Researcher: The target is an actinomycete glycohydrolase: MRVAPLGLVPGLSPEQRSGAAQLQSGLTHGHPAALAASDLTAYAVHVLAQGARPAELCGLLRSYADENRTRYHERWLGDLWRYAHDASPEAFAARGWDTCLAALDRLEEALRAPDPEADPCLATGAGWIAEEALASGLFCFLLFPDEPLTAVRRAACSSGDSDSIACLTGAFAGAHLGAGAWPAEWTGRLEHRDELLAFGAAWDG

The starting design is a 77-residue minibinder: SFEDEMDSDFYSVYAMYRIIKLFLPGKEKELEELFEKIVKIYEKFLENGSLSDEEYKEFMKARKEFFSKASEIIKNN

Here is the predicted structure of the unmutated complex.
């Protein structure tokens, strides 16, 4: 449903994870920045599930964006870049990744002197566009990497697209801590409609 | 904006067509006429910066039919 689960699928090559994440984003948001943000989301989940430390995450994401900056997944995306009026598939890809790199810059600046009581959307954006939701979701997670309920509550109380931001924060926290990160009653309620409907609405919307 | 809505509406069609082509190869041909119709209207939008009311209605009608058909293909395979 959401691109975050792609980071957990066993047996996907890095190219398959990246291409699938980008293509799935097109079902709701086809902009290069949205494709790149979805790819970063899946990658963040992947490396956290593999044991990456939260303190390393921004650096890993930046390196990943830099390495993929001009990579265009032709098998997955076909000729999509032509409809965006970019001069080349590489220009299409770079436009998206550069926007995400700017969002990561804003995130890292926010993390240098965070106010854990302040609205995260003031520092990293309201989250109505994909790279803002990613940056805000990462911000809430990175403030409370071992306190998943606190991180998700902070995201859910934000002033922006709090459902999307909370879903992303939850995905990062779950990847970092595993299924045992959540209280038993939350696991039952997660299989219940509230979180799944919010996740599904963001996918379909 | 209207431009952003047109882009989003087109990209979702494009993405669905690619997904079916990759995961259910051959089944995308059942969508091909609808897809090409949508592409032609979108290309006209890109060239002219606008669509007539009739062209927009046709785009949205074809898009609705496309997703209805795509959903049927996925459910049956």
């Amino acid at each position: 449903m959401r691109v975050a689960p792609l980071g957990l699928v066993p047996g996907l090559s890095p190219e398959q994870r990246s291409g699938a994440a980008q293509l799935q984003s097109g079902l709701t948001h086809g902009h290069p920045a949205a494709l790149a943000a979805s790819d970063l989301t899946a990658y963040a989940v992947h490396v956290l599930a593999q044991g990456a430390r939260p303190a390393e995450l921004c650096g890993l994401l930046r390196s990943y964006a830099d390495e993929n900056r001009t990579r265009y997944h032709e098998r997955w995306l076909g000729d999509l870049w032509r409809y965006a009026h970019d001069a080349s598939p590489e220009a299409f890809a770079a436009r998206g990744w550069d926007t995400c790199l700017a969002a990561l810059d804003r995130l890292e600046e926010a993390l240098r002197a965070p106010d854990p009581e302040a609205d995260p959307c003031l520092a990293t954006g309201a989250g109505w566009i994909a790279e803002e939701a990613l940056a805000s979701g990462l911000f809430c997670f990175l403030l409370f990497p071992d306190e998943p309920l606190t991180a998700v509550r902070r995201a859910a109380c934000s002033s922006g697209d709090s459902d999307s931001i909370a879903c992303l924060t939850g995905a990062f926290a779950g990847a970092h801590l595993g299924a045992g990160a959540w209280p038993a009653e939350w696991t039952g309620r997660l299989e219940h409609r509230d979180e799944l409907l919010a996740f599904g609405a963001a996918w379909d919307g | 904006s209207f431009e952003d809505e047109m882009d989003s509406d087109f990209y979702s069609v494009y993405a669905m067509y690619r997904i079916i082509k990759l995961f259910l190869p051959g089944k995308e041909k059942e969508l091909e006429e609808l897809f090409e119709k949508i592409v032609k209207i979108y290309e006209k939008f890109l060239e002219n910066g606008s669509l007539s009311d009739e062209e927009y209605k046709e785009f949205m009608k074809a898009r609705k039919e496309f997703f209805s058909k795509a959903s049927e293909i996925i459910k049956n395979n």

Where do they meet?

Modeller: The binder's first two helices cover target residues Leu23 to His31 and Glu74 to His85, both part helix and part loop, with Phe92 nearby. Every structure and every gain, loss or tie here is computed, not measured.

Researcher: Call the best design so far the parent. Is binding lost with L46Y?

Modeller: No, a gain is predicted, so this becomes the parent. On helix 2, Leu46 touches the target's Tyr83 and His85; tyrosine touches only His85, perhaps favoring it ring against ring. Binder Ser8 loses a hydrogen bond to target Thr28, and binder Tyr42 eases off Tyr83, so contacts alone don't explain the gain.

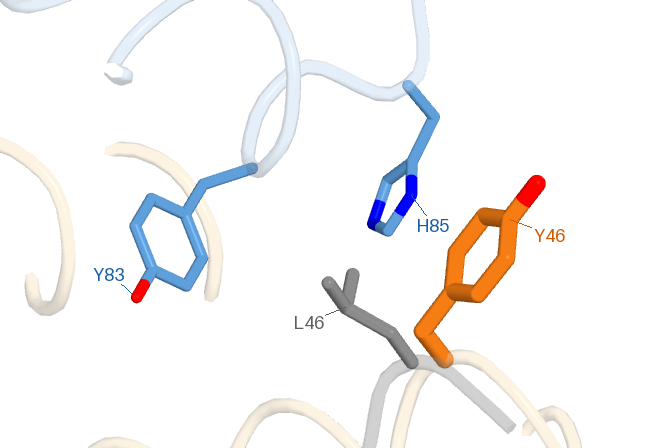
L46Y beside target Tyr83 and His85, with the old side chain gray, the new one orange and target residues blue. Each close-up shows one of several predicted models, with close polar atoms joined by dashes; some don't hold up in repeat predictions, and the text doesn't count them.

Researcher: I'm planning to introduce F10I/Y42F. What happens to binding?

Modeller: Predicted binding falls sharply, with no reliable pose. The parent's Phe10 rests against target Tyr83, while its Tyr42 only grazes Tyr83 and His85. Losing the ring at 10 or the hydroxyl at 42 could be responsible.

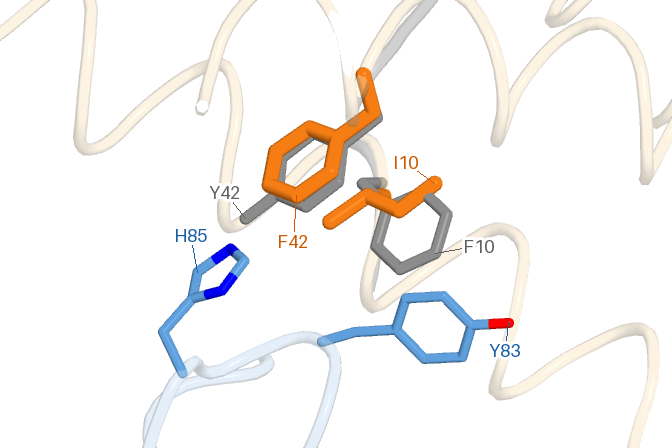
F10I/Y42F laid onto the parent's pose, near target Tyr83 and His85.

Researcher: Would R18H be a step backward?

Modeller: Yes, modelled binding worsens greatly, and the binder's placement becomes uncertain. Arg18, on helix 1, lies against target Leu23 and hydrogen-bonds to the backbone of Arg75 and Trp76. Histidine is probably too short to reach those carbonyls.

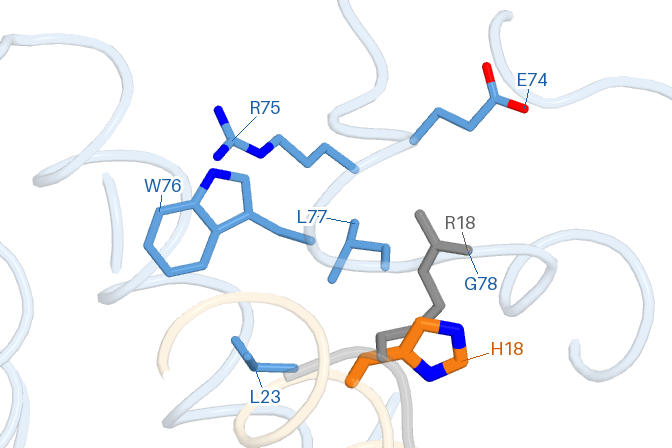
R18H near target Leu23, Arg75 and Trp76.

Researcher: Is Y11D/R18T a gain or a loss?

Modeller: A large predicted loss, without a dependable complex. Besides removing Arg18, it puts a charge where the binder's Tyr11 covers target Gly30, Leu80 and Ala84, a nonpolar patch. Either edit could hurt.

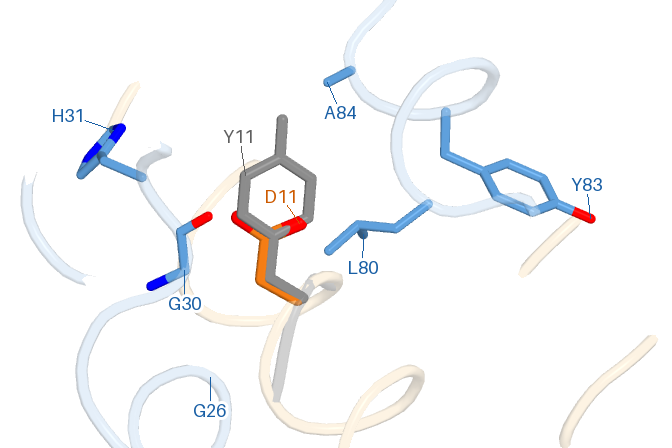
Y11D laid onto the parent's pose, near target Gly30, Leu80 and Ala84.

Researcher: Relative to the parent, would S12T/E43D raise or lower binding?

Modeller: Lower it, the prediction says. Binder residue 12 touches target Leu27 either way, while shortening Glu43 removes its faint contact with target Tyr83. Both new residues suit helices less well, which may matter, but their effects can't be separated.

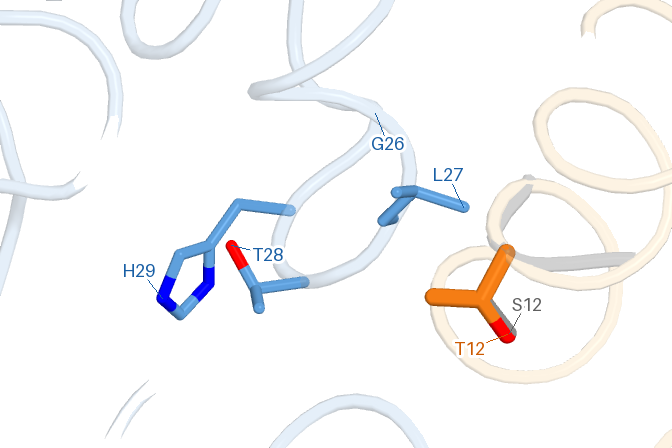
S12T beside target Gly26 and Leu27.

Researcher: Is binding lost with S68Y?

Modeller: No, it's predicted to hold about level, and the parent stays. Neither side chain at this helix 3 position makes lasting contact with the target.

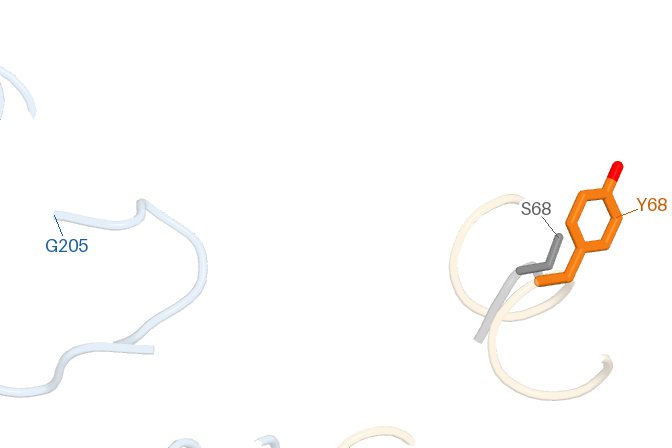
S68Y with target Gly205.

Researcher: What happens if I introduce D7T?

Modeller: Computed binding increases, and the edit is carried forward. Asp7 has no stable contact, whereas threonine settles against target Gly30. A small, uncharged side chain plausibly suits that exposed loop backbone. The binder's Tyr11 also picks up target His31, and its Glu43 gains a hydrogen bond to target His85.

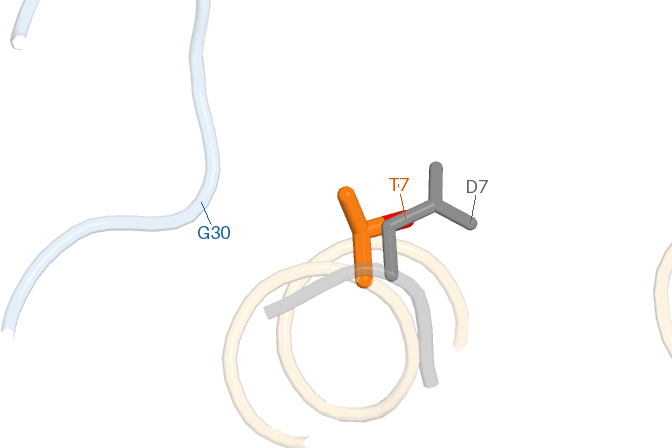
D7T beside target Gly30.

Researcher: Would L22F set the binder back?

Modeller: Yes, far back in the prediction, with no trustworthy pose. The binder's Leu22 nestles against target Arg75 and Trp76, where a larger, rigid ring may not fit.

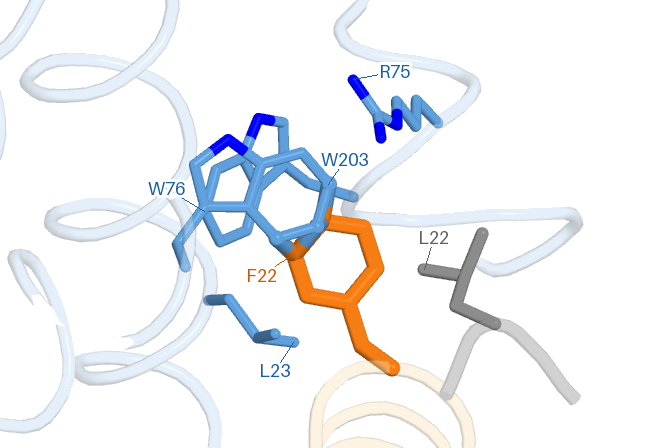
L22F near target Arg75 and Trp76.

Researcher: Is S12A a gain or a loss, in your view?

Modeller: A loss, as modelled. Alanine keeps serine's contact with target Leu27 and its backbone hydrogen bond to Gly26, so local contacts offer no explanation. The binder's Thr7 does come away from target Gly30, suggesting a subtle shift.

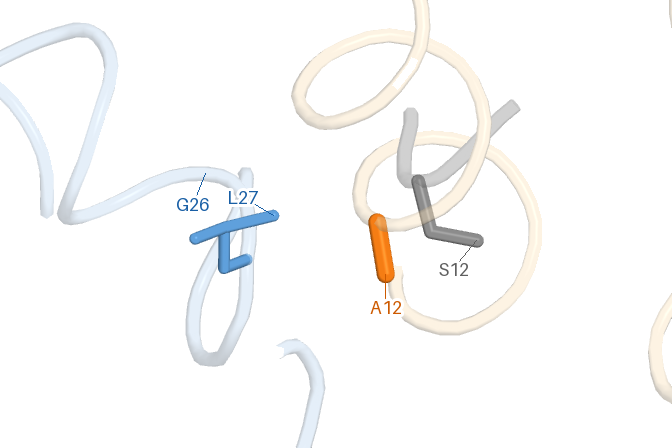
S12A beside target Gly26 and Leu27.

Researcher: Would E5G be expected to raise or lower binding?

Modeller: Lower it, most likely. Neither residue holds onto the target, but glycine may loosen the start of helix 1. Binder Thr7 and Ser12 lose their links to target Gly30 and Gly26, though binder Tyr11 reaches target Ala84 and binder Tyr42 bonds to target Tyr83's backbone.

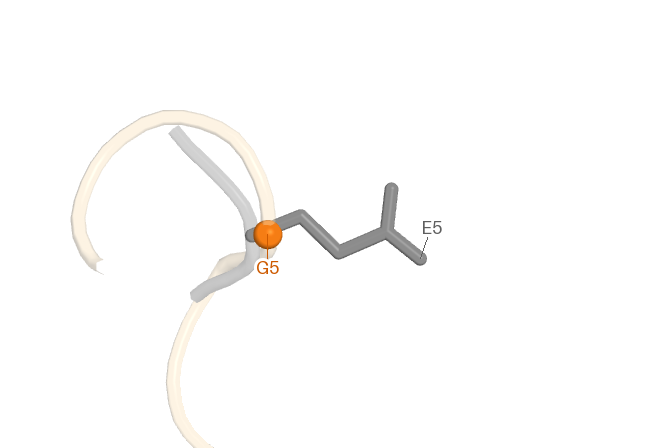
E5G, with no target residue close enough to draw.

Researcher: Is binding lost with Y14R?

Modeller: Yes, predicted binding declines steeply, and no convincing pose emerges. The binder's Tyr14 hydrogen-bonds to the backbone of target Leu77, Asp79 and Leu80, and presses against Leu77, Leu80 and Tyr83. Flexible, charged arginine probably can't do both jobs.

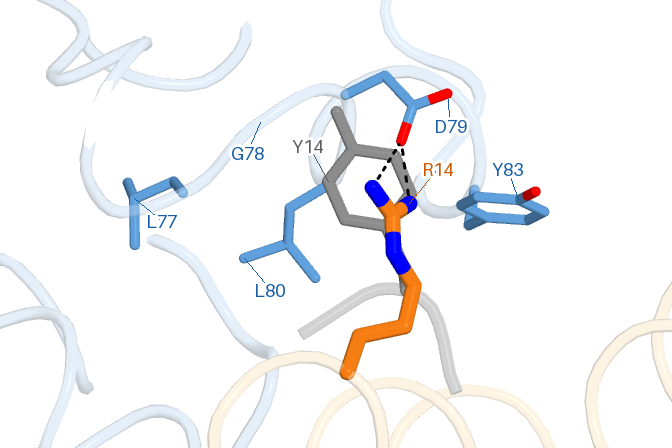
Y14R near target Leu77, Asp79, Leu80 and Tyr83.

Researcher: Suppose I introduce E43Y. What happens?

Modeller: Modelled binding decreases greatly. Tyrosine lies against target Tyr83 and His85, but Glu43's hydrogen bond to His85 goes, as does binder Thr7's contact with target Gly30. The added packing apparently can't replace them.

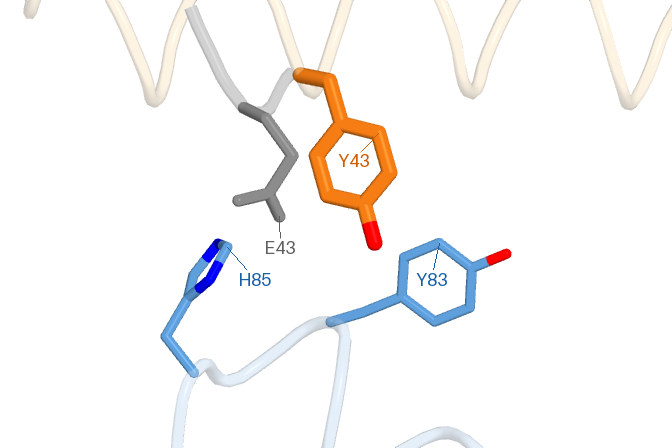
E43Y beside target Tyr83 and His85.

Researcher: Would Y14F/L22Y be a step backward?

Modeller: Yes, a large one by the prediction, leaving the pose unresolved. Phenylalanine lacks the hydroxyl that bonds Tyr14 to the target backbone, and tyrosine puts another ring at 22, beside target Arg75 and Trp76. Since L22F alone fares so poorly, this doesn't establish the hydroxyl's worth.

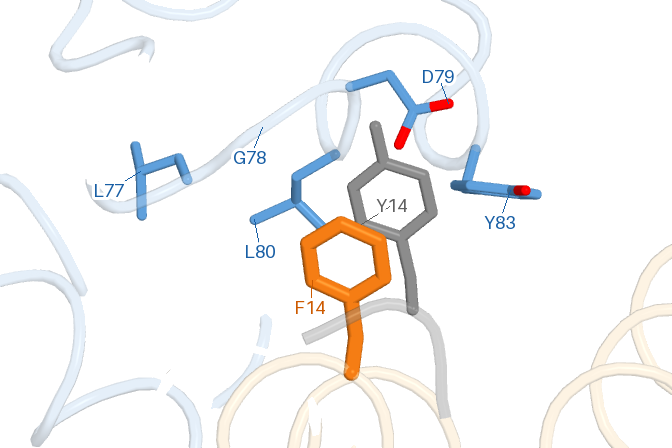
Y14F near target Leu77, Asp79, Leu80 and Tyr83.

Researcher: Is R18T by itself a gain or a loss?

Modeller: A heavy computed loss, with no credible docking. Threonine, like histidine, presumably can't span target Leu23 and Leu77 and bond to the Arg75 and Trp76 backbone as Arg18 does. It could account for the Y11D/R18T result, leaving Y11D's effect unknown.

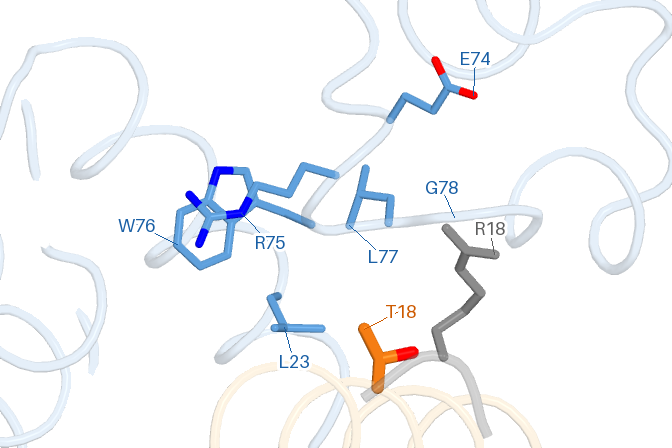
R18T near target Leu23, Arg75, Trp76 and Leu77.

Researcher: Against the parent, would D9R/Y11F raise or lower binding?

Modeller: Raise it, in the prediction, so both edits stay. Binder residue 9 makes no persistent contact either way. Phe11 keeps target Gly30 and Leu80, gives up His31, and adds His29, Ala84 and Phe92. Binder Arg18 gains a bond to target Glu74's backbone, and binder Tyr42 packs against target Tyr83 and bonds to its backbone. Dropping the hydroxyl may suit this largely nonpolar pocket, but the charge reversal at 9 could also contribute.

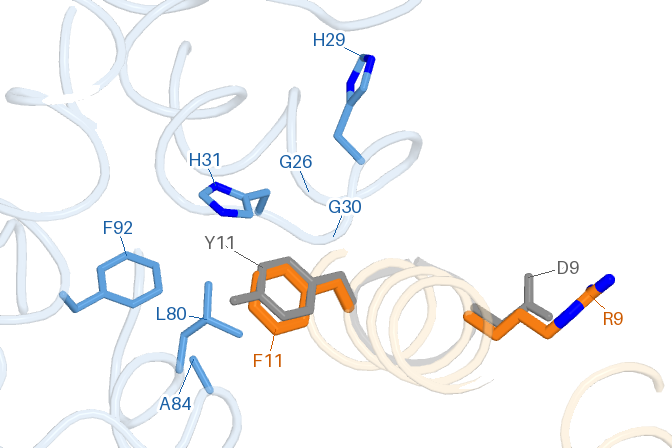
D9R/Y11F with target His29, Gly30, Leu80, Ala84 and Phe92.

Researcher: Which design is best overall?

Modeller: D7T/D9R/Y11F/L46Y, predicted to bind far better than the start, with a confidently modelled interface: SFEDEMTSRFFSVYAMYRIIKLFLPGKEKELEELFEKIVKIYEKFYENGSLSDEEYKEFMKARKEFFSKASEIIKNN

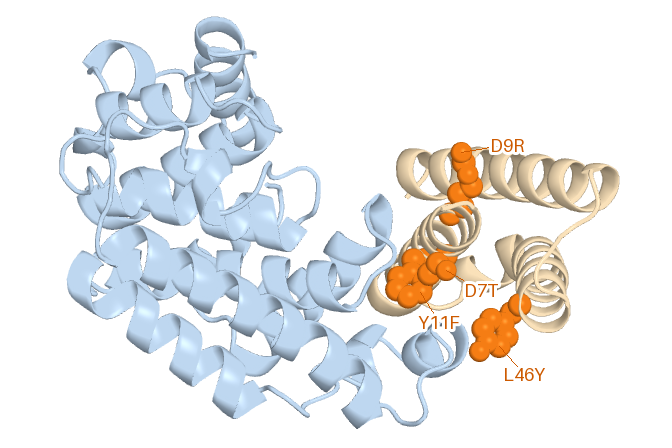
The final complex, target pale blue and binder pale orange, with changed side chains as orange spheres.

Researcher: What does this target want from a binder?

Modeller: The predictions favor a helix 1 that pairs nonpolar packing with hydrogen bonds to the target's backbone. That means tyrosine at 14 and arginine at 18 for the target's Glu74 to Leu80 stretch, leucine at 22 against Trp76, serine at 12 by Leu27, and threonine at 7 by Gly30. The best design also has phenylalanines at 10 and 11, though neither is tested alone. On helix 2, Tyr42, Glu43 and Tyr46 engage the target's Tyr83 and His85.

They disfavor shorter side chains at binder position 18, arginine at 14, rings at 22 or 43, alanine at 12 and glycine at 5.